# Fitting a helical minibinder to a methionine-rich site on a DUF2267 protein

A surface made largely of methionine, glycine and leucine poses an awkward chemical problem. Methionines are oily but flexible, glycines leave backbone exposed, and charged partners are scarce. Such was the site on this target, a DUF2267 domain-containing protein from Beijerinckiaceae.

Target sequence: MEELVSQVALRAGLAPEVTGQAIAVIFAFLRKEGPAQEIDSLFATISGAAEAAATKADAFGGGLFGGFMSKMGGGVMMLAGQLTSLGLGINDMQSLGKALFENLREKVGEEHLGRIAAAIPGLSQLL

Starting binder, an 87-residue minibinder: LHELEEELRRERSRRRIEEIQEILEELAEALAEAIRRGEKEAAYEVYEEFEEVIDERKRENRDNENIRQLLELYKKFLRQFREEVLD

Computed backbone of the complex, before any changes:
């Protein structure tokens, strides 16, 4: 986690502290909404990822906005709200997403990330 | 003192976002219920209220570009939902 946060912060042009919090929020979101097997495999490649996701899990325990509507992009709407609460604008989120997924592609490959993105409606529109 | 002022500003922004999300979650629940019952006219009425609340919150937050951008994204996703599920 520490190295991931530093690399992503540099590439995205964001402060490391907010980047660390944002990545934890994204990982909590992926654990909640993503395909379980692909997310478990991803977290296995990143020491501390599951623990970081756990620190933000309560943010995504909400009702239908994170439930029934998630199949139609409601989960990504919740994610965007959580990142905005950290002080990020939409452009910051796009820069963050680009930097994060470039790093993750190096760890697990493009096919793995493609399966994750395909399983989450609207994710590519935000990140 | 300056640091305290920044912390207060961030906390106000977080509270605004939480309030917005709570209201929209209630509307999302009402929309989902109307759809589940097959009440198409009621679903369109809830969709229209959902969009109106988003527009109202955008006007209330003219001084916060991040919140306005968030609400624009929400409106886009809501419109896509209408097109795929209701239309």
């Amino acid at each position: 986690m520490e190295e991931l946060v530093s690399q992503v912060a540099l590439r995205a042009g964001l402060a490391p502290e907010v980047t660390g919090q944002a990545i934890a929020v994204i990982f909590a979101f992926l654990r909640k909404e993503g395909p379980a097997q692909e997310i478990d495999s991803l977290f296995a490649t990143i020491s501390g990822a599951a623990e970081a996701a756990a620190t933000k899990a309560d943010a995504f325990g909400g009702g239908l906005f994170g439930g029934f509507m998630s199949k139609m992009g409601g989960g990504v709407m919740m994610l965007a709200g959580q990142l905005t609460s950290l002080g990020l604008g939409i452009n910051d989120m796009q820069s963050l997403g680009k930097a994060l997924f470039e790093n993750l592609r190096e760890k697990v490959g493009e096919e793995h990330l493609g399966r994750i993105a395909a399983a989450i409606p609207g994710l590519s529109q935000l990140l | 003192l300056h640091e305290l002022e920044e912390e207060l500003r961030r906390e106000r922004s977080r509270r605004r976002i939480e309030e917005i999300q709570e209201i929209l979650e209630e509307l999302a629940e009402a929309l989902a219920e109307a759809i589940r019952r097959g009440e198409k006219e009621a679903a369109y009425e809830v969709y229209e209220e959902f969009e109106e609340v988003i527009d109202e919150r955008k006007r209330e937050n003219r001084d916060n570009e991040n919140i306005r951008q968030l609400l624009e994204l929400y409106k886009k996703f809501l419109r896509q939902f209408r097109e795929e599920v209701l239309d």

The binder met the target through its first and third helices. Each design below added swaps to the running best and was compared with it. All structures and binding effects here were predicted by computer, and none is an experimental finding.

## 1. F77->M/R79->Q

The F77->M/R79->Q variant was predicted to bind the target about as well as the start, which remained the running best. The binder's methionine kept the ring's contacts with target G73, V76 and M77 but gave up G122 and Q125, suggesting that these outer contacts were dispensable. Position 79 made no lasting contact either way.

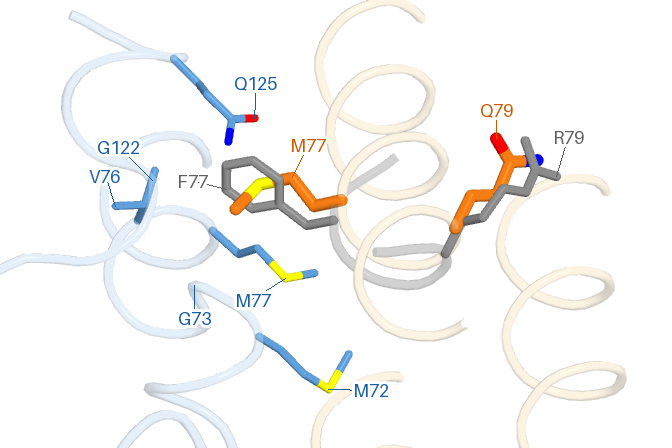
F77->M/R79->Q near target G73, V76 and M77, with old side chains gray, new ones orange and target residues blue. These views use one predicted model apiece and draw its polar contacts as dashes; the text follows the consensus of the predictions, so the two can differ.

## 2. L70->Q/Y74->F

Judged against the running best, L70->Q/Y74->F greatly diminished predicted binding, and no reliable bound arrangement emerged. Binder L70 had rested on target A80, G81 and T84, while Y74 hydrogen-bonded to the backbone of target M77. Burying a polar amide or removing the tyrosine hydroxyl could each have been costly.

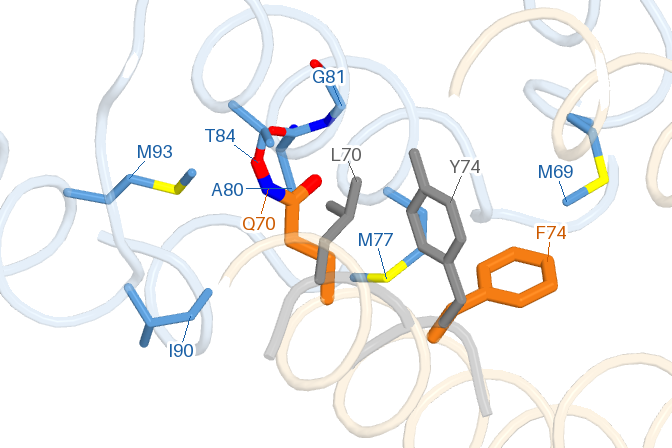
L70->Q/Y74->F near target M77, A80, G81 and T84.

## 3. I67->L/L73->I

Bearing I67->L/L73->I, the binder was expected to bind less strongly. Position 67 lost its faint touch on target T84, and position 73, already loose against A80, I90 and L126, no longer reached A80. Binder F77 and Q80 both lost target Q125. Branching near the backbone may have shortened the reach at 73.

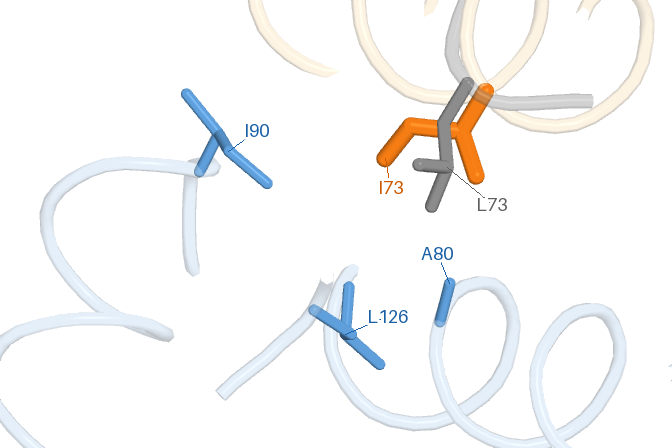
L73->I beside target A80, I90 and L126.

## 4. Q21->M/A28->R/F77->Y/F81->L

This variant bound worse in the model. Binder M21 settled on target M78, G81 and Q82, and L81 added M69. However, R28 traded target M69 for F65, Y77 left V76, G122 and Q125 while gaining M72, and the Q80 hydrogen bond disappeared. New packing apparently failed to offset the losses.

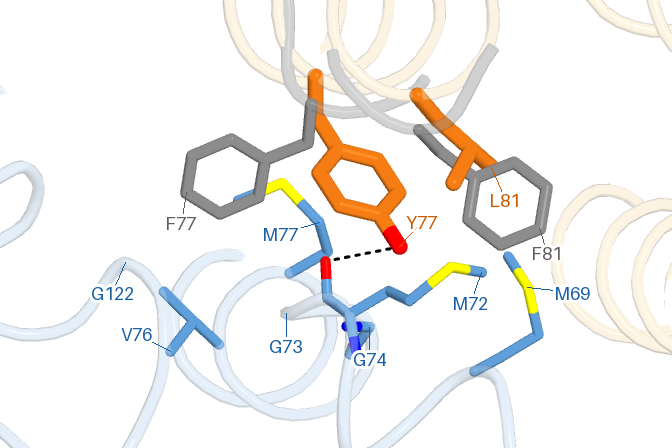
F77->Y/F81->L near target M69, M72, G73 and M77.

## 5. E3->T/E25->V/E29->A/N66->K

These swaps conferred essentially no change in predicted binding and were not kept. Binder K66 preserved the hydrogen bond to the target's G87 backbone and lay along G87, L88 and G89. V25 reached target L64 and F65, while positions 3 and 29 stayed clear. The added contacts brought no evident gain.

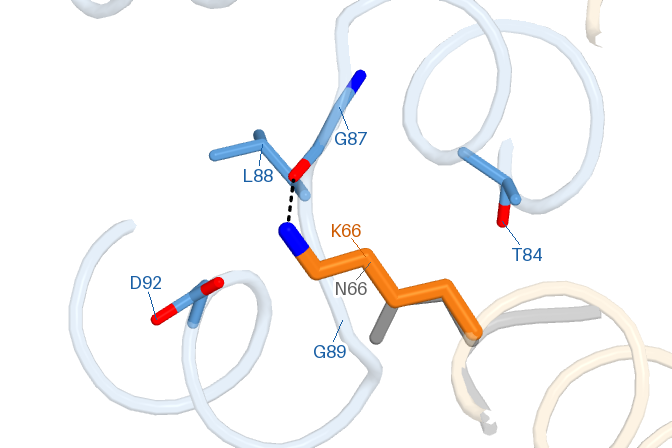
N66->K beside target G87, L88 and G89.

## 6. I17->Y/E25->Y

With I17->Y/E25->Y, the binder was predicted to bind less strongly. Binder I17 had covered target G81, T84 and S85; tyrosine lost T84, perhaps fitting this shallow helical face poorly. Y25 reached target G63, and packing grew elsewhere, but binder F77 and Q80 lost Q125.

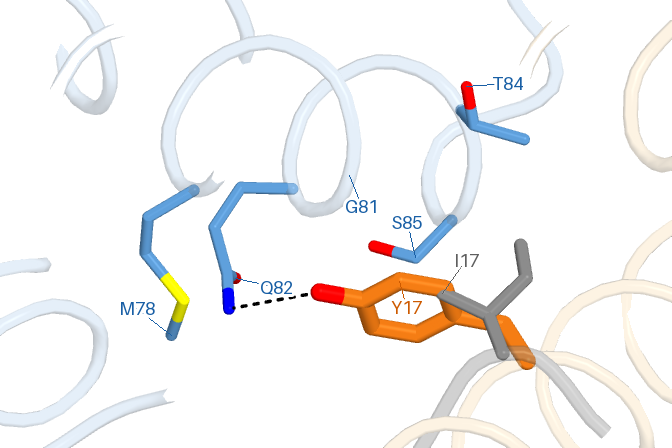
I17->Y against target G81, T84 and S85.

## 7. A28->Y/Q69->S

The A28->Y/Q69->S variant was computed to bind worse. Binder Y28 stayed on target M69 and gained hydrogen bonds to the F68 and M69 backbone. The shorter S69 still touched target I90 but lost glutamine's backbone bond there. These contacts did not clearly explain the decline.

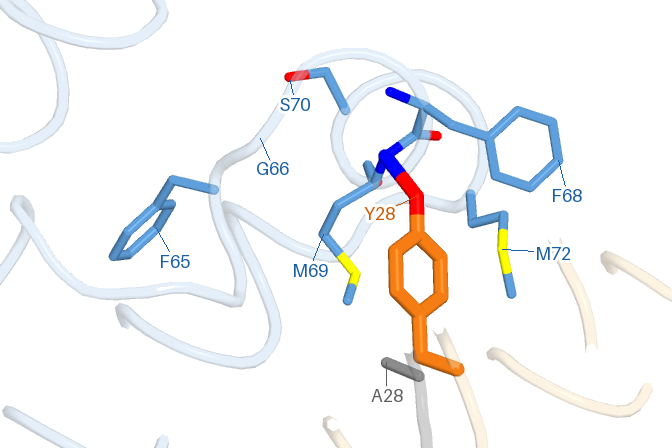
A28->Y near target F65, F68 and M69.

## 8. L73->F/K75->R

Judged against the running best, L73->F/K75->R improved predicted binding, and both swaps were carried forward. Where leucine had only grazed the target, binder F73 pressed against V76, A80, I90 and L126. Binder L24 also gained target F65. Since position 75 made no lasting contact, a ring filling spare hydrophobic space was the likelier explanation, though it was never tested alone.

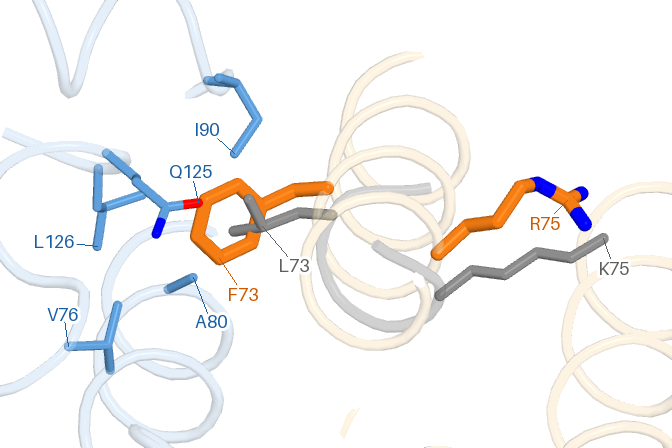
L73->F/K75->R near target V76, A80, I90 and L126.

## 9. R14->L/Y74->L

Bearing R14->L/Y74->L, the binder was expected to bind far less strongly. Binder L14 packed against target S85, and L74 still touched target M77 but could not hydrogen-bond to its backbone. Despite gains elsewhere, binder A32 lost target F68 and Q80 lost Q125. As in design 2, a steep decline accompanied removal of the donor at 74.

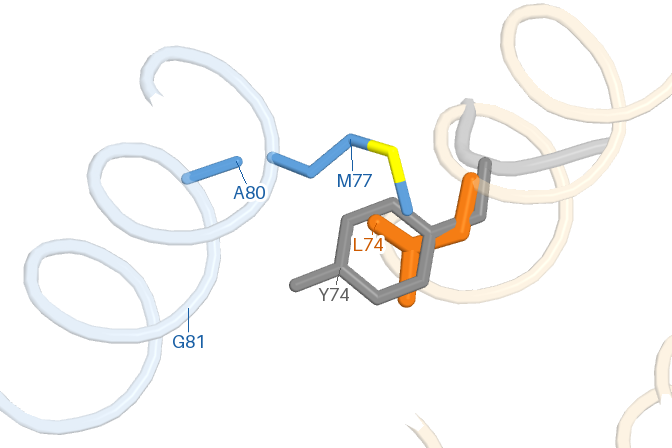
Y74->L beside target M77, A80 and G81.

## 10. R16->A/A28->T/N66->K/F77->M

This variant was predicted to bind better and became the running best. Binder T28 spanned target F65 and M69, where alanine had reached only M69. K66 again lined the G87–G89 loop, binder M77 rested on target G73 and M77, and binder L78 gained target M77. Position 16 stayed clear.

The swaps at 66 and 77 had each appeared in neutral designs, so the gain may have come from T28 or from the combination, now including F73.

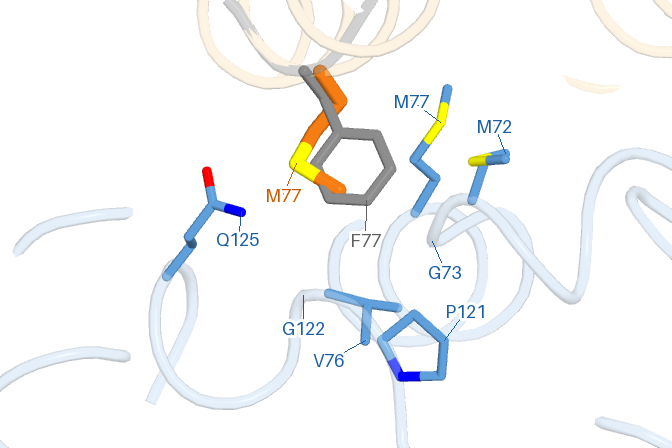
F77->M near target G73, V76 and M77.

## 11. K66->H/F73->Y/Y74->W/V85->L

These swaps diminished modelled binding. Binder H66 and W74 preserved their backbone hydrogen bonds, and L85 gained target F68 and M72. However, Y73 left target V76 and Q125 for M77, and the Q80 bond vanished. An added hydroxyl may have suited the oily patch around 73 poorly.

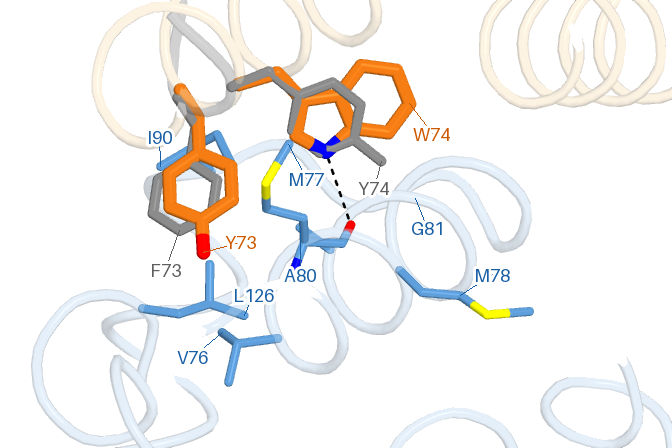
F73->Y/Y74->W near target V76, M77, A80 and I90.

## 12. I17->N/A32->I/L70->P/L78->A

With these swaps, the binder was predicted to bind far less strongly, and it could not be placed with confidence. All had been packing positions: 17 and 70 on target G81 and T84, 32 on F68, and 78 on M77. Proline could have disrupted the third helix, while asparagine and alanine removed nonpolar bulk.

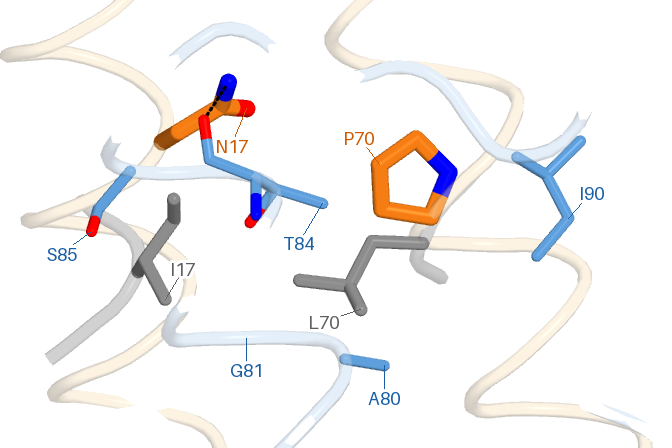
L70->P/I17->N near target A80, G81, T84 and S85.

## 13. Q21->F/E25->R/Q69->M/K76->R

This variant bound far worse in the model. Binder F21 moved from target F65 to M78 and G81, and R25 bonded to the G63 backbone instead of L64. Binder M69 only brushed target I90, and R76 lost a faint contact with Q125. Loosening at both target loops may have contributed.

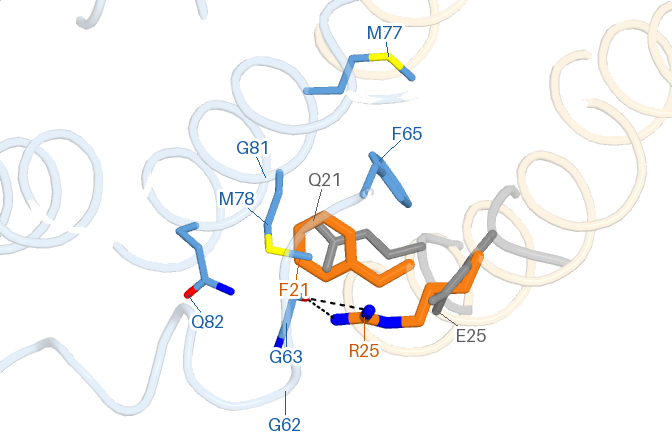
Q21->F/E25->R near target G63, F65, M78 and G81.

## 14. I17->Y/A32->Q

Judged against the running best, I17->Y/A32->Q sharply diminished predicted binding, leaving no trustworthy complex. Binder I17 had lain on target G81, T84 and S85, and A32 on F68. Either larger side chain might have interfered, though the earlier decline with Y17 cast suspicion on the tyrosine.

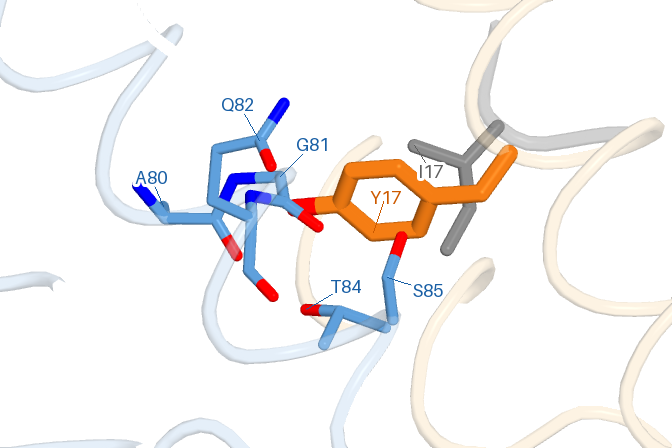
I17->Y, laid onto the earlier design's pose, near target G81, T84 and S85.

## 15. Q21->Y/E25->P

Bearing Q21->Y/E25->P, the binder was expected to bind far less strongly. It shifted across the target: Y21 left F65 for T84 and G87, while P25 left L64 and took over G81, T84 and S85 from binder I17. Proline lacks a backbone NH and may have distorted the first helix.

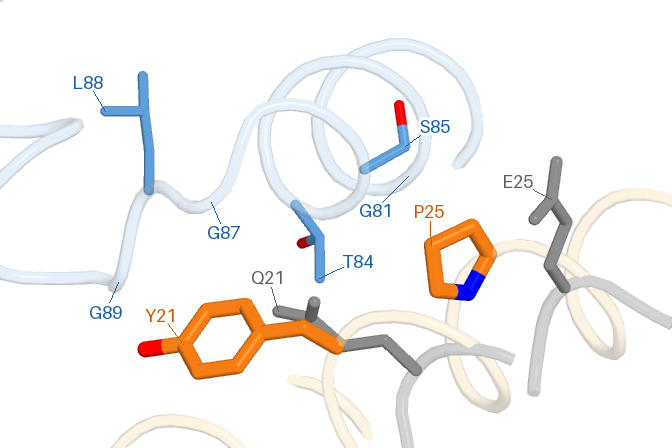
Q21->Y/E25->P near target G81, T84, S85 and G87, with the old binder laid onto the new pose.

## 16. A32->E/Q69->A/F81->Y/E84->G

This variant was predicted to bind about as well and was not kept. Binder E32 stayed on target F68, and A69 touched I90 without a hydrogen bond. Y81 kept target M72 but traded F68 and M69 for K71, while G84 lost a faint touch on M72. Neither smallness at 32 nor the bond at 69 appeared essential.

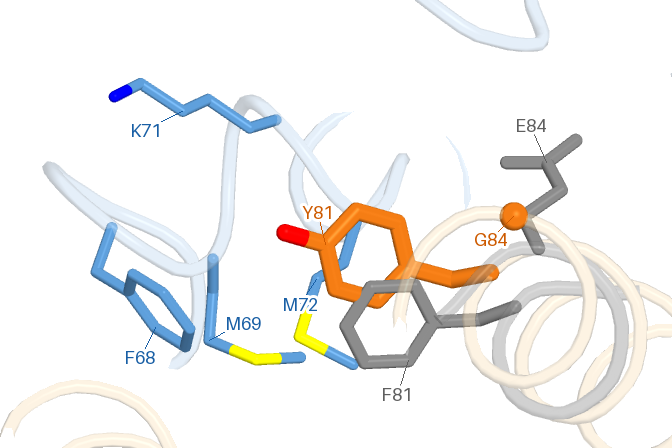
F81->Y/E84->G near target F68, M69, K71 and M72.

## 17. E25->L/I67->V

E25->L/I67->V conferred no clear change in computed binding, so the running best stood. Binder L25 gave up the hydrogen bond to the target's L64 backbone and only skimmed G63, L64 and F65. V67 grazed target T84 as isoleucine had. That loop bond seemed to contribute little.

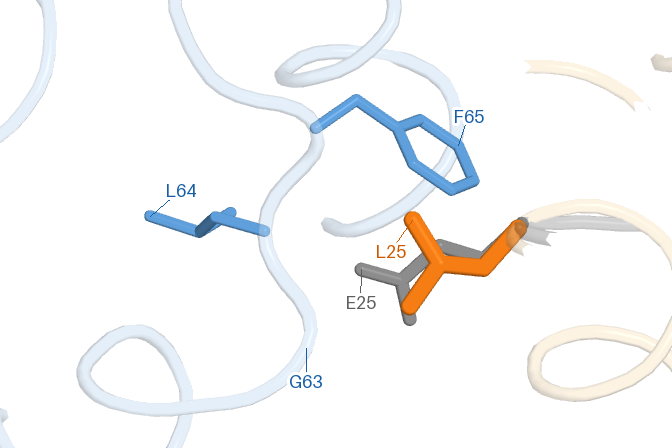
E25->L beside target G63, L64 and F65.

## 18. I17->V/I35->V/Q80->R/F81->Y

With these swaps, the binder was predicted to bind less strongly. Binder R80 kept the bond to target Q125, and Y81 kept F68, M69 and M72. The shorter V17 lost target S85 and V35 lost F68, suggesting that trimming the isoleucines cost useful packing.

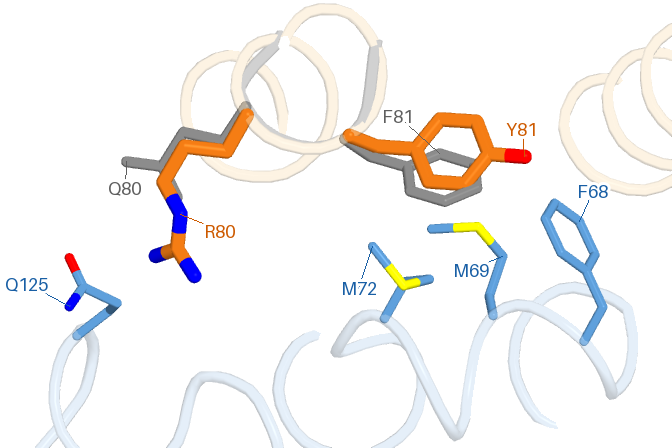
F81->Y/Q80->R near target F68, M69, M72 and Q125.

## What this target wants from a binder

Design 10 was the overall best, with better predicted binding than the start and a confidently modelled interface. It carried R16->A/A28->T/N66->K/L73->F/K75->R/F77->M.

Final sequence: LHELEEELRRERSRRAIEEIQEILEELTEALAEAIRRGEKEAAYEVYEEFEEVIDERKRENRDNEKIRQLLEFYRKMLRQFREEVLD

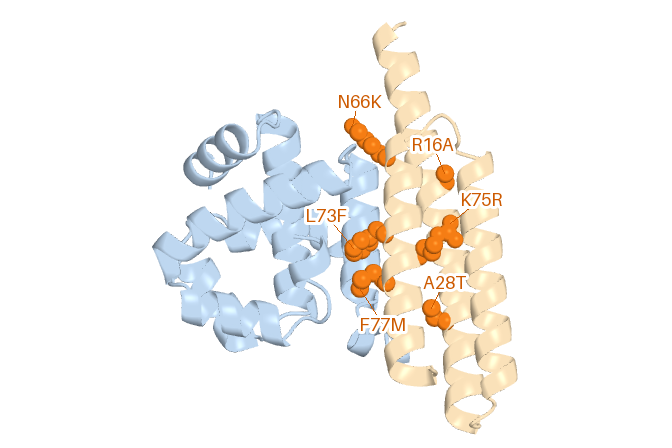
The final complex, with the target pale blue, the binder pale orange and side chains differing from the start as orange spheres.

Although swaps always came in groups, the predictions favored a well-filled nonpolar core on the binder's third helix: leucine at 70 against target A80, G81 and T84, and phenylalanine at 73 among V76, A80, I90 and L126. They favored tyrosine at 74, bonded to the target's M77 backbone, with methionine or phenylalanine at 77 and an aromatic ring at 81 packing nearby. Donors at binder 66 and 80, reaching the target's G87 backbone and Q125, flanked this core.

On the first helix, the predictions favored isoleucine at 17 over target G81, T84 and S85, a compact threonine at 28 against F65 and M69, and isoleucine at 35 on F68. Binder positions 25, 32 and 69 tolerated some change. The things to avoid were proline within either helix, polar replacements at 70, loss of the donor at 74, and bulky side chains at 17 or 28.